# A nanobody against a Bacteroidota RNA-binding protein

The surface that the binder covers consists of β-strands and neighbouring loops, with a mixture of aromatic and charged side chains. It belongs to an RNA-binding protein from Bacteroidota, of which the sequence below may be one domain. All structures and outcomes here are computed, and none is measured in an experiment.

Target: MYYYVLSDSVIVTMNILVSNLSANIIADDLVTLFSVYGSVSFAAIVRDKKSGRSKGRAFLEMPHDAQGEQAILALNHSLLDGMEMLVQEIIYKPGEFNN

Starting nanobody: QVQLQESGGGLVQAGGSLTLSCAVSGLTLSTYSMGWFRQAPGKEREFVAAINRSDGSTYYTDSVKGRFTISRDNAKNTVFLQMNSLKPEDTAVYYCAATWANSIALLPFEDIYKYWGQGTQVTVSS

The two are predicted to dock like this:
Amino acid sequence: MYYYVLSDSVIVTMNILVSNLSANIIADDLVTLFSVYGSVSFAAIVRDKKSGRSKGRAFLEMPHDAQGEQAILALNHSLLDGMEMLVQEIIYKPGEFNN
Amino acid sequence: QVQLQESGGGLVQAGGSLTLSCAVSGLTLSTYSMGWFRQAPGKEREFVAAINRSDGSTYYTDSVKGRFTISRDNAKNTVFLQMNSLKPEDTAVYYCAATWANSIALLPFEDIYKYWGQGTQVTVSS
Repeated sequence: MYYYVLSDSVIVTMNILVSNLSANIIADDLVTLFSVYGSVSFAAIVRDKKSGRSKGRAFLEMPHDAQGEQAILALNHSLLDGMEMLVQEIIYKPGEFNN
Repeated sequence: QVQLQESGGGLVQAGGSLTLSCAVSGLTLSTYSMGWFRQAPGKEREFVAAINRSDGSTYYTDSVKGRFTISRDNAKNTVFLQMNSLKPEDTAVYYCAATWANSIALLPFEDIYKYWGQGTQVTVSS
């Protein structure tokens, strides 16, 4: 997709990894924050299955990749609850991803 | 109260077939993406197959591609995993799971699935 284009004629879902999150951040905080830049269709905090504690990472889907690009540009390396939040696009790999 | 209940597991000889079912209650199946995961003894749980909520597109881990088929019947609120040409390395406990995520980039990642079944054992003998 990134090579292909008339920039205003192609819309694809942006998949986003957020990392270095304070343990106090919940999914709704991220939905509120990212919704400034556009539609958020999914958000989830990665939690340890036994303890339920946050692992400091989250996944989001934004249905319009241009809005997701603006969110990444604005929010990457920004402070959230006293910690520098890292925001990056997830590159698709079937059956595997590396973040 | 959401419940996912797997069935159809058992003992089968290599080369055989099984169909797993995942009966879902407490949610409307058509609004969720569904996945199958499996865990062999001594190994981490791994992604097997998923079907997304938006258009029913399907995704498979490489080791099962061409042999396994995920499908759903929204009227019966049931997800299926048809397993053909079974091999001993397919021996595992199989779990179904549900998520609101839609994208192929996320569906293989077990951490985004909110609801899980109890698992059903599949044993493939040589």

Numbering runs sequentially along each chain and follows no antibody scheme. The nanobody begins with most of its contacts in the CDR3 loop. Each step applies one or more swaps to the baseline, meaning the best design so far, and is judged against it.

## Step 1: P108I, D111N and I112Y

Under the P108I/D111N/I112Y variant, interaction with the target is predicted to be strongly disfavoured. In the baseline's CDR3, Pro108 has no lasting contact, Asp111 rests against the target's Val46, and Ile112 against its Phe42 and Phe59. The variant cannot be placed reliably, so its contacts are unknown. Tyrosine may be too bulky beside the two rings, but no swap is tested alone.

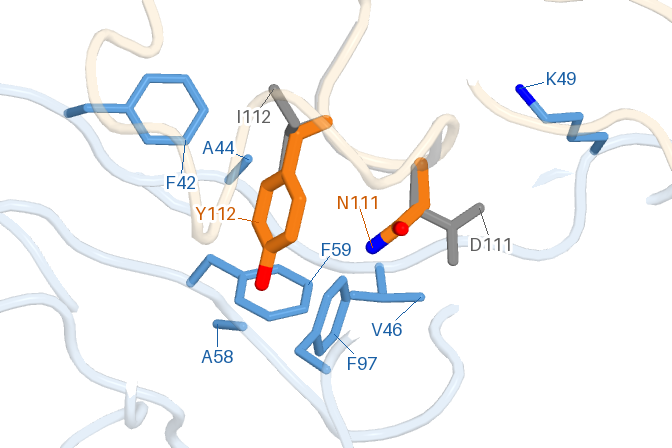
I112Y and D111N, laid onto the baseline's pose near Phe42, Val46 and Phe59, with old side chains in gray, new ones in orange and target residues in blue. Dashes in these pictures mark polar contacts in a single prediction; only those that persist from model to model count as bonds in the text.

## Step 2: L106P

The model suggests that L106P leaves affinity for the target far lower than before. Leu106, in CDR3, lies against the target's Phe42, Phe59 and Glu61, and with proline no dependable binding geometry emerges. Proline reaches less far and constrains the backbone, so it probably cannot fill the space that leucine does.

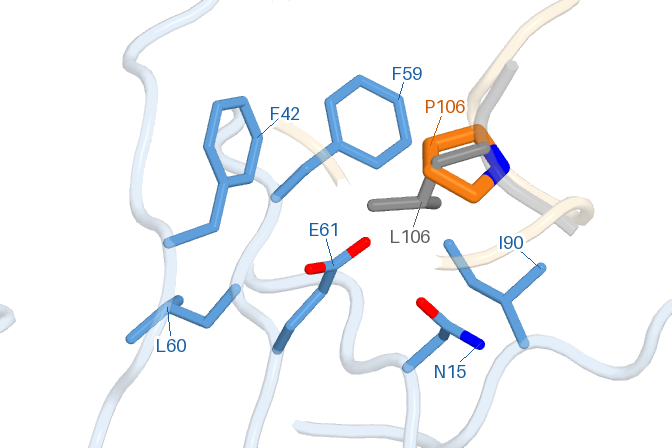
L106P with the target's Phe42, Phe59 and Glu61.

## Step 3: S103P

Variant S103P, modelled against the target, shows a large loss in affinity. Ser103 in CDR3 hydrogen-bonds to the target's Asn15, and both touches Glu61 and forms a backbone hydrogen bond with it. The variant's position on the target is uncertain. Proline has neither a hydroxyl nor a backbone NH, which plausibly removes this polar anchor.

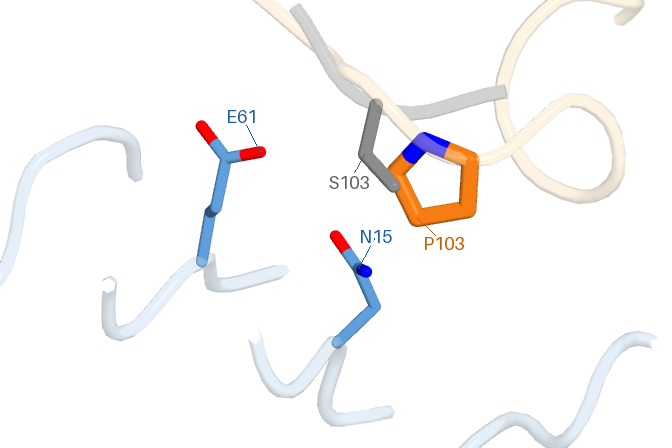
S103P with the target's Asn15 and Glu61.

## Step 4: I104L, L106Y and D111E

The I104L/L106Y/D111E variant's predicted affinity, compared with that of the baseline, is much lower. Beforehand, Ile104 in CDR3 meets the target's Tyr92, Leu106 its Phe42, Phe59 and Glu61, and Asp111 its Val46. Afterwards, the model settles on no trustworthy arrangement. Tyrosine at 106 is the biggest chemical change and a reasonable suspect, though this step cannot separate the swaps.

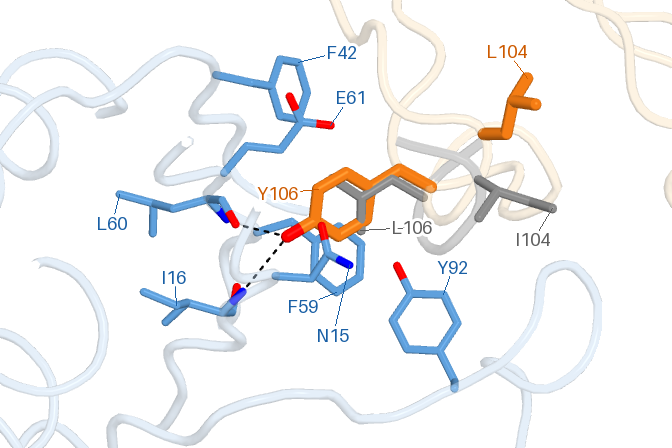
L106Y and I104L with the target's Phe42, Phe59, Glu61 and Tyr92.

## Step 5: N102A, S103D and A105S

The computed interaction between the target and the N102A/S103D/A105S variant suffers badly. These CDR3 positions face a polar patch: Asn102 makes a backbone hydrogen bond to the target's Glu61, Ser103 bonds to Asn15 and Glu61, and Ala105 touches Asn15. The variant has no credible placement. Aspartate at 103 may be repelled by Glu61, but the other swaps could contribute.

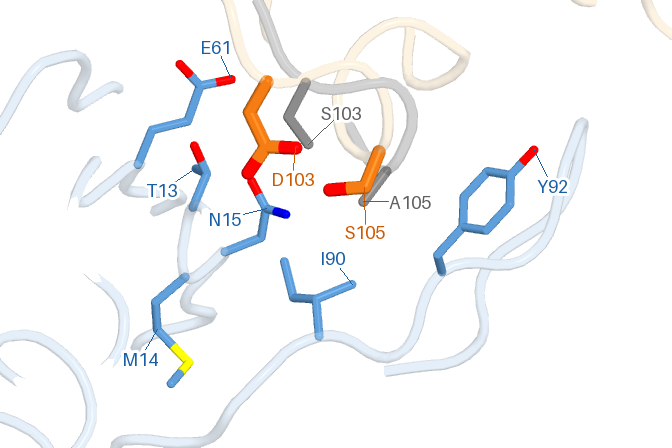
S103D and A105S, laid onto the baseline's pose near the target's Asn15 and Glu61.

## Step 6: P108F, F109Y and I112V

With P108F, F109Y and I112V in place, the binder is predicted to outbind the baseline by a wide margin. Where Pro108 had no regular partner, Phe108 meets the target's Tyr92 and Phe97. Tyr109 keeps its predecessor's contact with Phe59 but not with Phe97, and the smaller Val112 still reaches Phe42 and Phe59. The binder's Ser103 no longer presses against Glu61.

Extra aromatic contact is a plausible source of the gain, although the credit belongs to the swaps as a set. All three are carried forward as the new baseline.

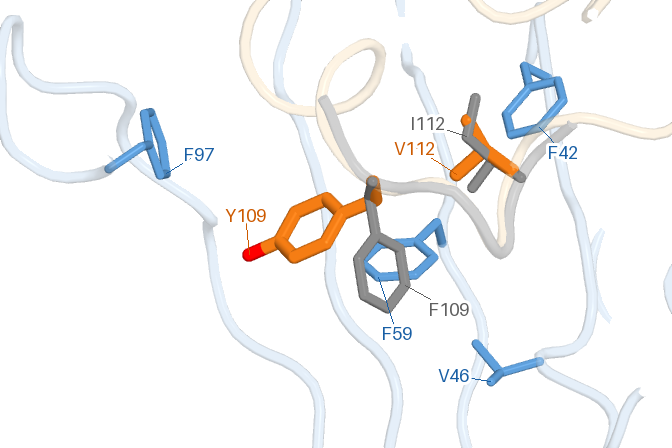
I112V and F109Y with the target's Phe42, Phe59 and Phe97.

## Step 7: A105I

Under the A105I variant, interaction with the target is expected to be favoured. Ala105 touches the target's Asn15, whereas isoleucine extends to Ile90 and Tyr92, nonpolar surfaces that suit a larger hydrophobic side chain. The binder also shifts: Ser103 gains a hydrogen bond to the target's Glu61, Ile104 trades Tyr92 for Lys93, and Phe108 picks up Lys93. The benefit probably reflects both the added packing and the repositioning. A105I joins the baseline.

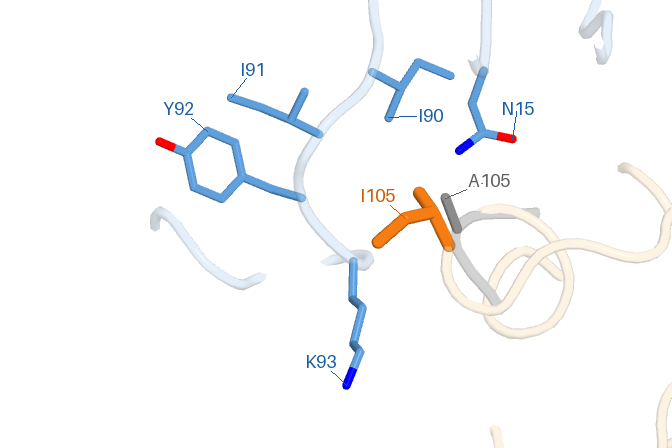
A105I with the target's Asn15, Ile90, Tyr92 and Lys93.

## Step 8: F108R

The model suggests that F108R leaves affinity far lower than before. Phe108 now rests on the target's Lys93 and Pro94. Arginine instead forms a salt bridge with Glu96 and touches Phe97, and the binder moves. Its Ile104 and Tyr109 both leave Lys93, and Tyr109 loses a hydrogen bond to the backbone of Tyr92. The salt bridge apparently cannot make up for the ring's fit against this target loop.

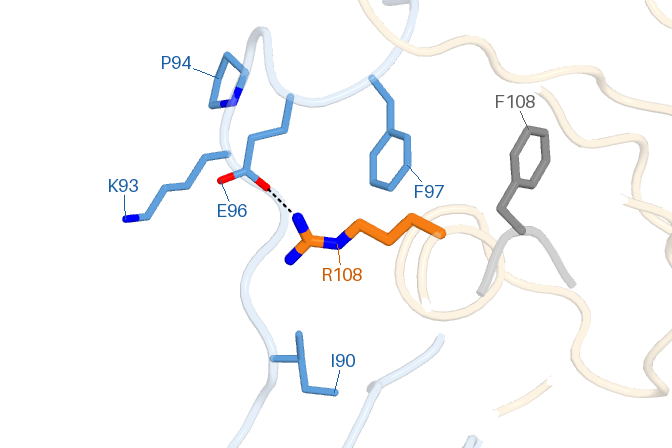
F108R with the target's Lys93, Pro94, Glu96 and Phe97.

## Step 9: L106Y

Variant L106Y, assessed against the target, shows a large predicted loss in affinity. Leu106 sits among the target's Asn15, Phe42, Phe59 and Glu61, and with tyrosine the complex is not resolved with any certainty. Tested alone here, the swap adds weight to the suspicion from step 4. Since the smaller proline also fares poorly, the site seems to select for shape as well as hydrophobicity.

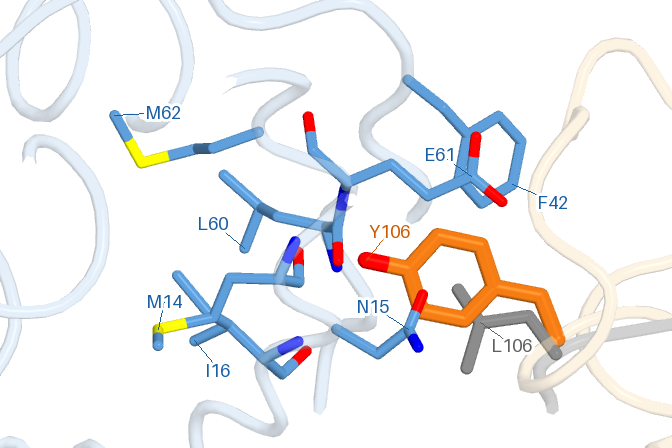
L106Y, laid onto the baseline's pose near the target's Asn15, Phe42 and Glu61.

## Step 10: A101V

The A101V variant's modelled affinity, compared with that of the baseline, is much lower. Alanine and valine at this CDR3 position both contact the target's Phe42. The differences lie elsewhere: the binder's Leu106 loses Phe42 and Glu61, and Ile104 loses Lys93, while Tyr109 gains Phe97. The branched side chain likely needs more room than is available and unseats Leu106.

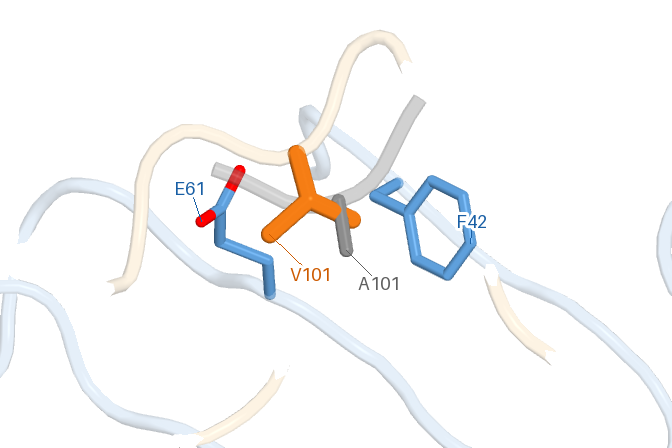
A101V with the target's Phe42 and Glu61.

## Step 11: I104Y

The predicted interaction between the target and the I104Y variant is essentially unaffected. Ile104 leans on the target's Lys93, which tyrosine only grazes. That contact seems to contribute little, and the position appears to have room for a ring. The baseline keeps isoleucine.

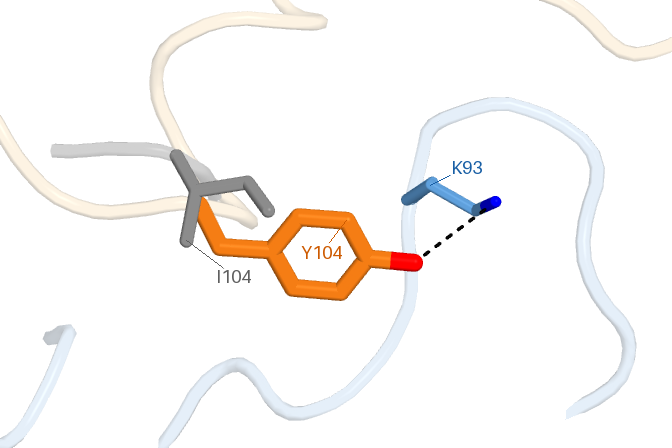
I104Y with the target's Lys93.

## Step 12: A101P, L106I and F108G

With A101P, L106I and F108G in place, the binder is expected to underperform the baseline severely. The swaps alter Ala101 against the target's Phe42, Leu106 in its site beside Phe42 and Phe59, and Phe108 against Lys93 and Pro94. No reliable complex results. Each position has already proved sensitive, so backbone restriction, altered branching and loss of the ring are all possible causes.

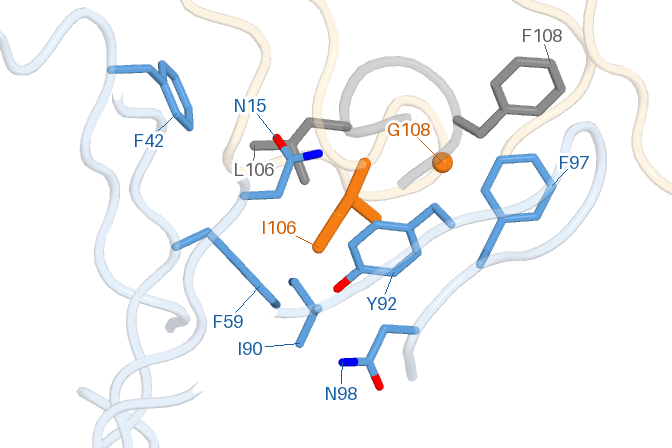
L106I and F108G with the target's Phe42, Phe59, Tyr92 and Phe97.

## Step 13: I104V

Under the I104V variant, interaction with the target is predicted to be about unchanged. The shorter valine gives up isoleucine's contact with the target's Lys93 and finds no other steady partner. Together with step 11, this suggests that position 104 is peripheral. The baseline stands.

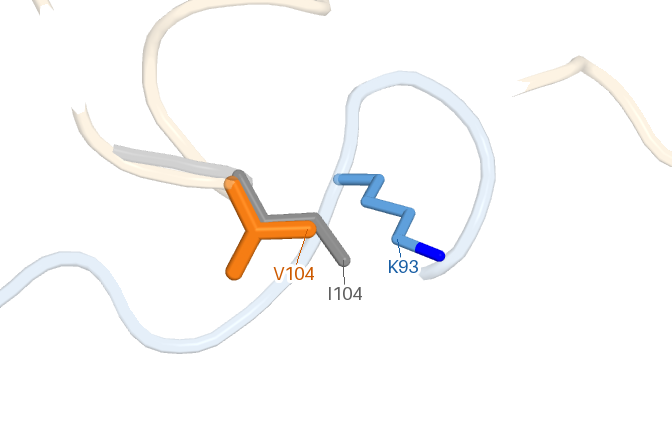
I104V with the target's Lys93.

## Step 14: D111G

The model suggests that D111G leaves affinity far lower than before. In the current baseline, Asp111 touches the target's Val46 and forms a salt bridge with Arg57, whereas glycine only brushes Asn99. Other contacts go too, including the hydrogen bonds from the binder's Ser103 to Glu61 and from Tyr109 to the Tyr92 backbone. Losing the charge pair and adding flexibility probably loosen the whole loop.

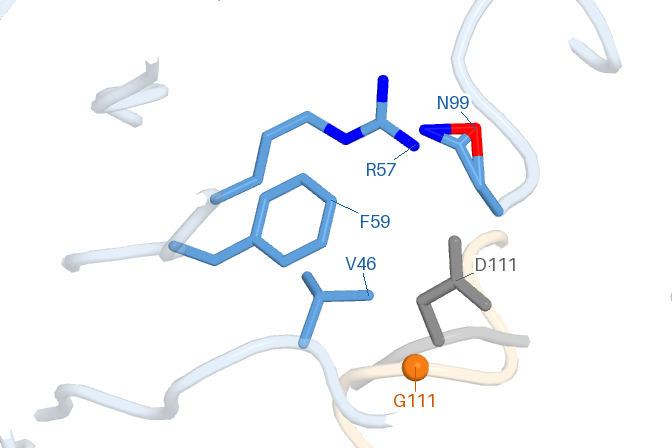
D111G with the target's Val46, Arg57 and Asn99.

## Step 15: I104A, L106R and Y109E

Variant I104A/L106R/Y109E, modelled against the target, shows a large loss in affinity. In the baseline, Ile104 touches the target's Lys93 and Leu106 sits by Phe42 and Phe59. Tyr109 spans Phe59, Ile90, Lys93 and Pro94 while bonding to the Tyr92 backbone. The variant cannot be positioned convincingly. Given the tolerance at 104, the likelier cause is the charge introduced at 106 and 109, on largely nonpolar surfaces.

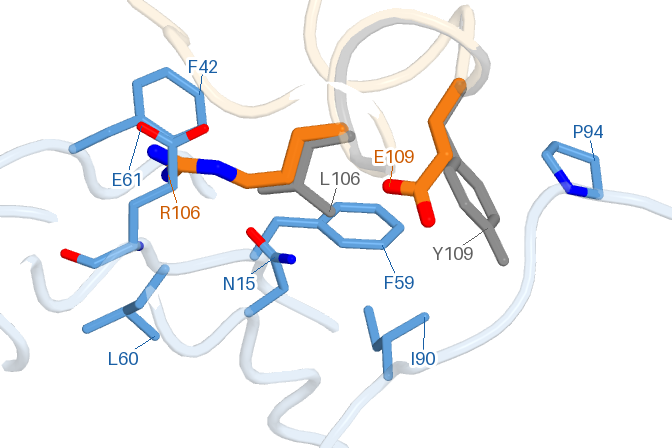
L106R and Y109E, laid onto the baseline's pose near the target's Phe42, Phe59, Ile90 and Pro94.

## Step 16: R53N

The R53N variant's computed affinity, compared with that of the baseline, is lower. Arg53, in CDR2, only skims the target's Ser41 and Glu61. Asparagine has no consistent contact, and the binder's Ile104 loses Lys93. Arginine may offer some attraction to Glu61, but such marginal contacts do not clearly explain the drop.

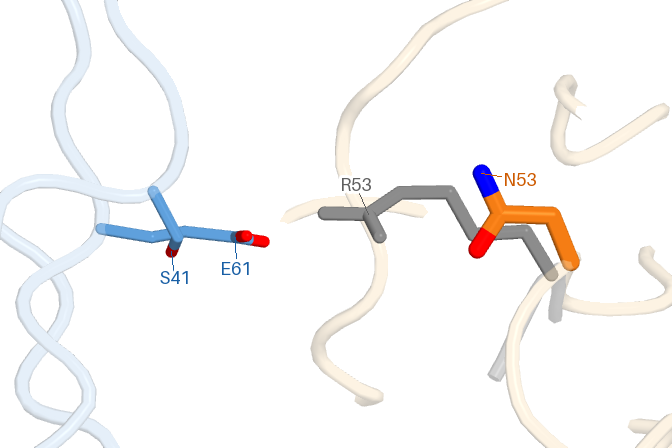
R53N with the target's Ser41 and Glu61.

## Step 17: R53H, W100S and N102Y

The modelled interaction between the target and the R53H/W100S/N102Y variant is roughly unaffected. His53 loses arginine's faint contacts, and in CDR3 Ser100 scarcely reaches the target's Phe42, on which tryptophan rested. Tyr102 keeps the backbone hydrogen bond to Glu61, lies against Thr13 and Glu61, and adds a hydrogen bond to Thr13. Ser103 also fits closer to Glu61, while Ile104 leaves Lys93.

Gains and losses may cancel, and neither Arg53 nor Trp100 appears indispensable in this combination. The baseline is retained.

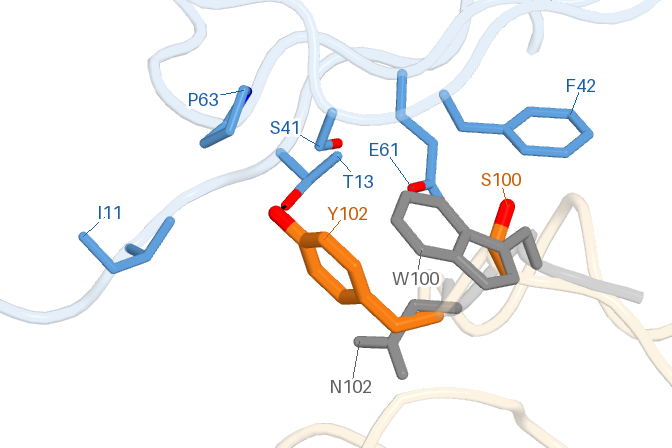
N102Y and W100S with the target's Thr13, Phe42 and Glu61.

## Step 18: R53K, A101S and N102H

With R53K, A101S and N102H in place, the binder is predicted to fall far short of the baseline. Lys53 makes no lasting contact, and His102 preserves the backbone hydrogen bond to the target's Glu61. Ser101 still touches Phe42 and adds a bond to Glu61. Ser103 loses a hydrogen bond to that glutamate despite lying against it, and Ile104 leaves Lys93. Ser101 may compete with Ser103 or crowd the site, as valine seems to, but its effect is not isolated.

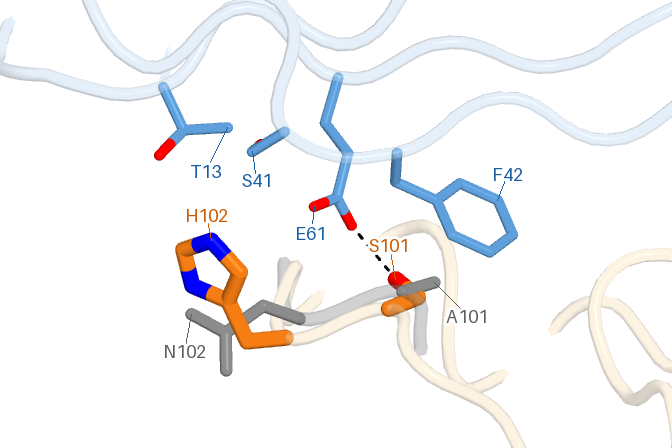
A101S and N102H with the target's Phe42 and Glu61.

## What the target wants from a binder

The best design is the baseline reached in step 7, carrying A105I, P108F, F109Y and I112V. Its interface is modelled with confidence, and it is predicted to bind much more strongly than the starting nanobody.

Best design: QVQLQESGGGLVQAGGSLTLSCAVSGLTLSTYSMGWFRQAPGKEREFVAAINRSDGSTYYTDSVKGRFTISRDNAKNTVFLQMNSLKPEDTAVYYCAATWANSIILLFYEDVYKYWGQGTQVTVSS

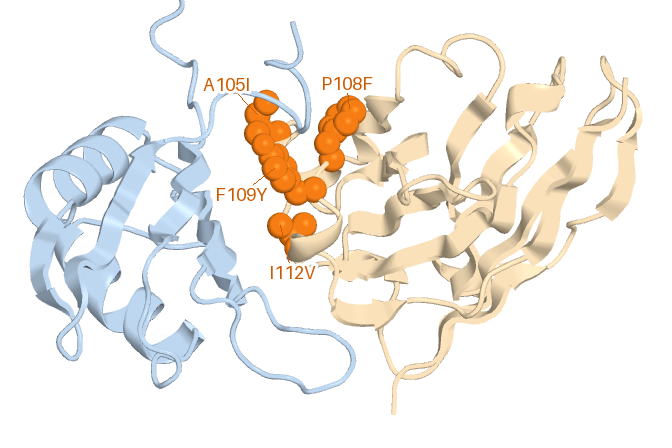
The whole final complex, with the target in pale blue, the binder in pale orange and side chains that differ from the start as orange spheres.

The predictions favour a CDR3 that covers the target's Phe42 and Phe59 with closely fitting aliphatic side chains: alanine at 101, leucine at 106 and valine at 112, the last supported only as part of a set. Toward the target's Ile90 to Pro94, they favour larger hydrophobic or aromatic groups, namely Ile105, Phe108 and Tyr109.

Polar anchors flank this core. The binder's Ser103 hydrogen-bonds to Asn15 and Glu61, the backbone at 102 also holds Glu61, and Asp111 pairs with Arg57. Position 104 accepts valine or tyrosine, while arginine is preferred to asparagine at 53.

The predictions argue against proline at 103 or 106, added bulk at 101 or 106, arginine at 108 and glycine at 111. A new salt bridge or hydrogen bond does not appear to be worth having when it comes at the expense of the loop's existing contacts.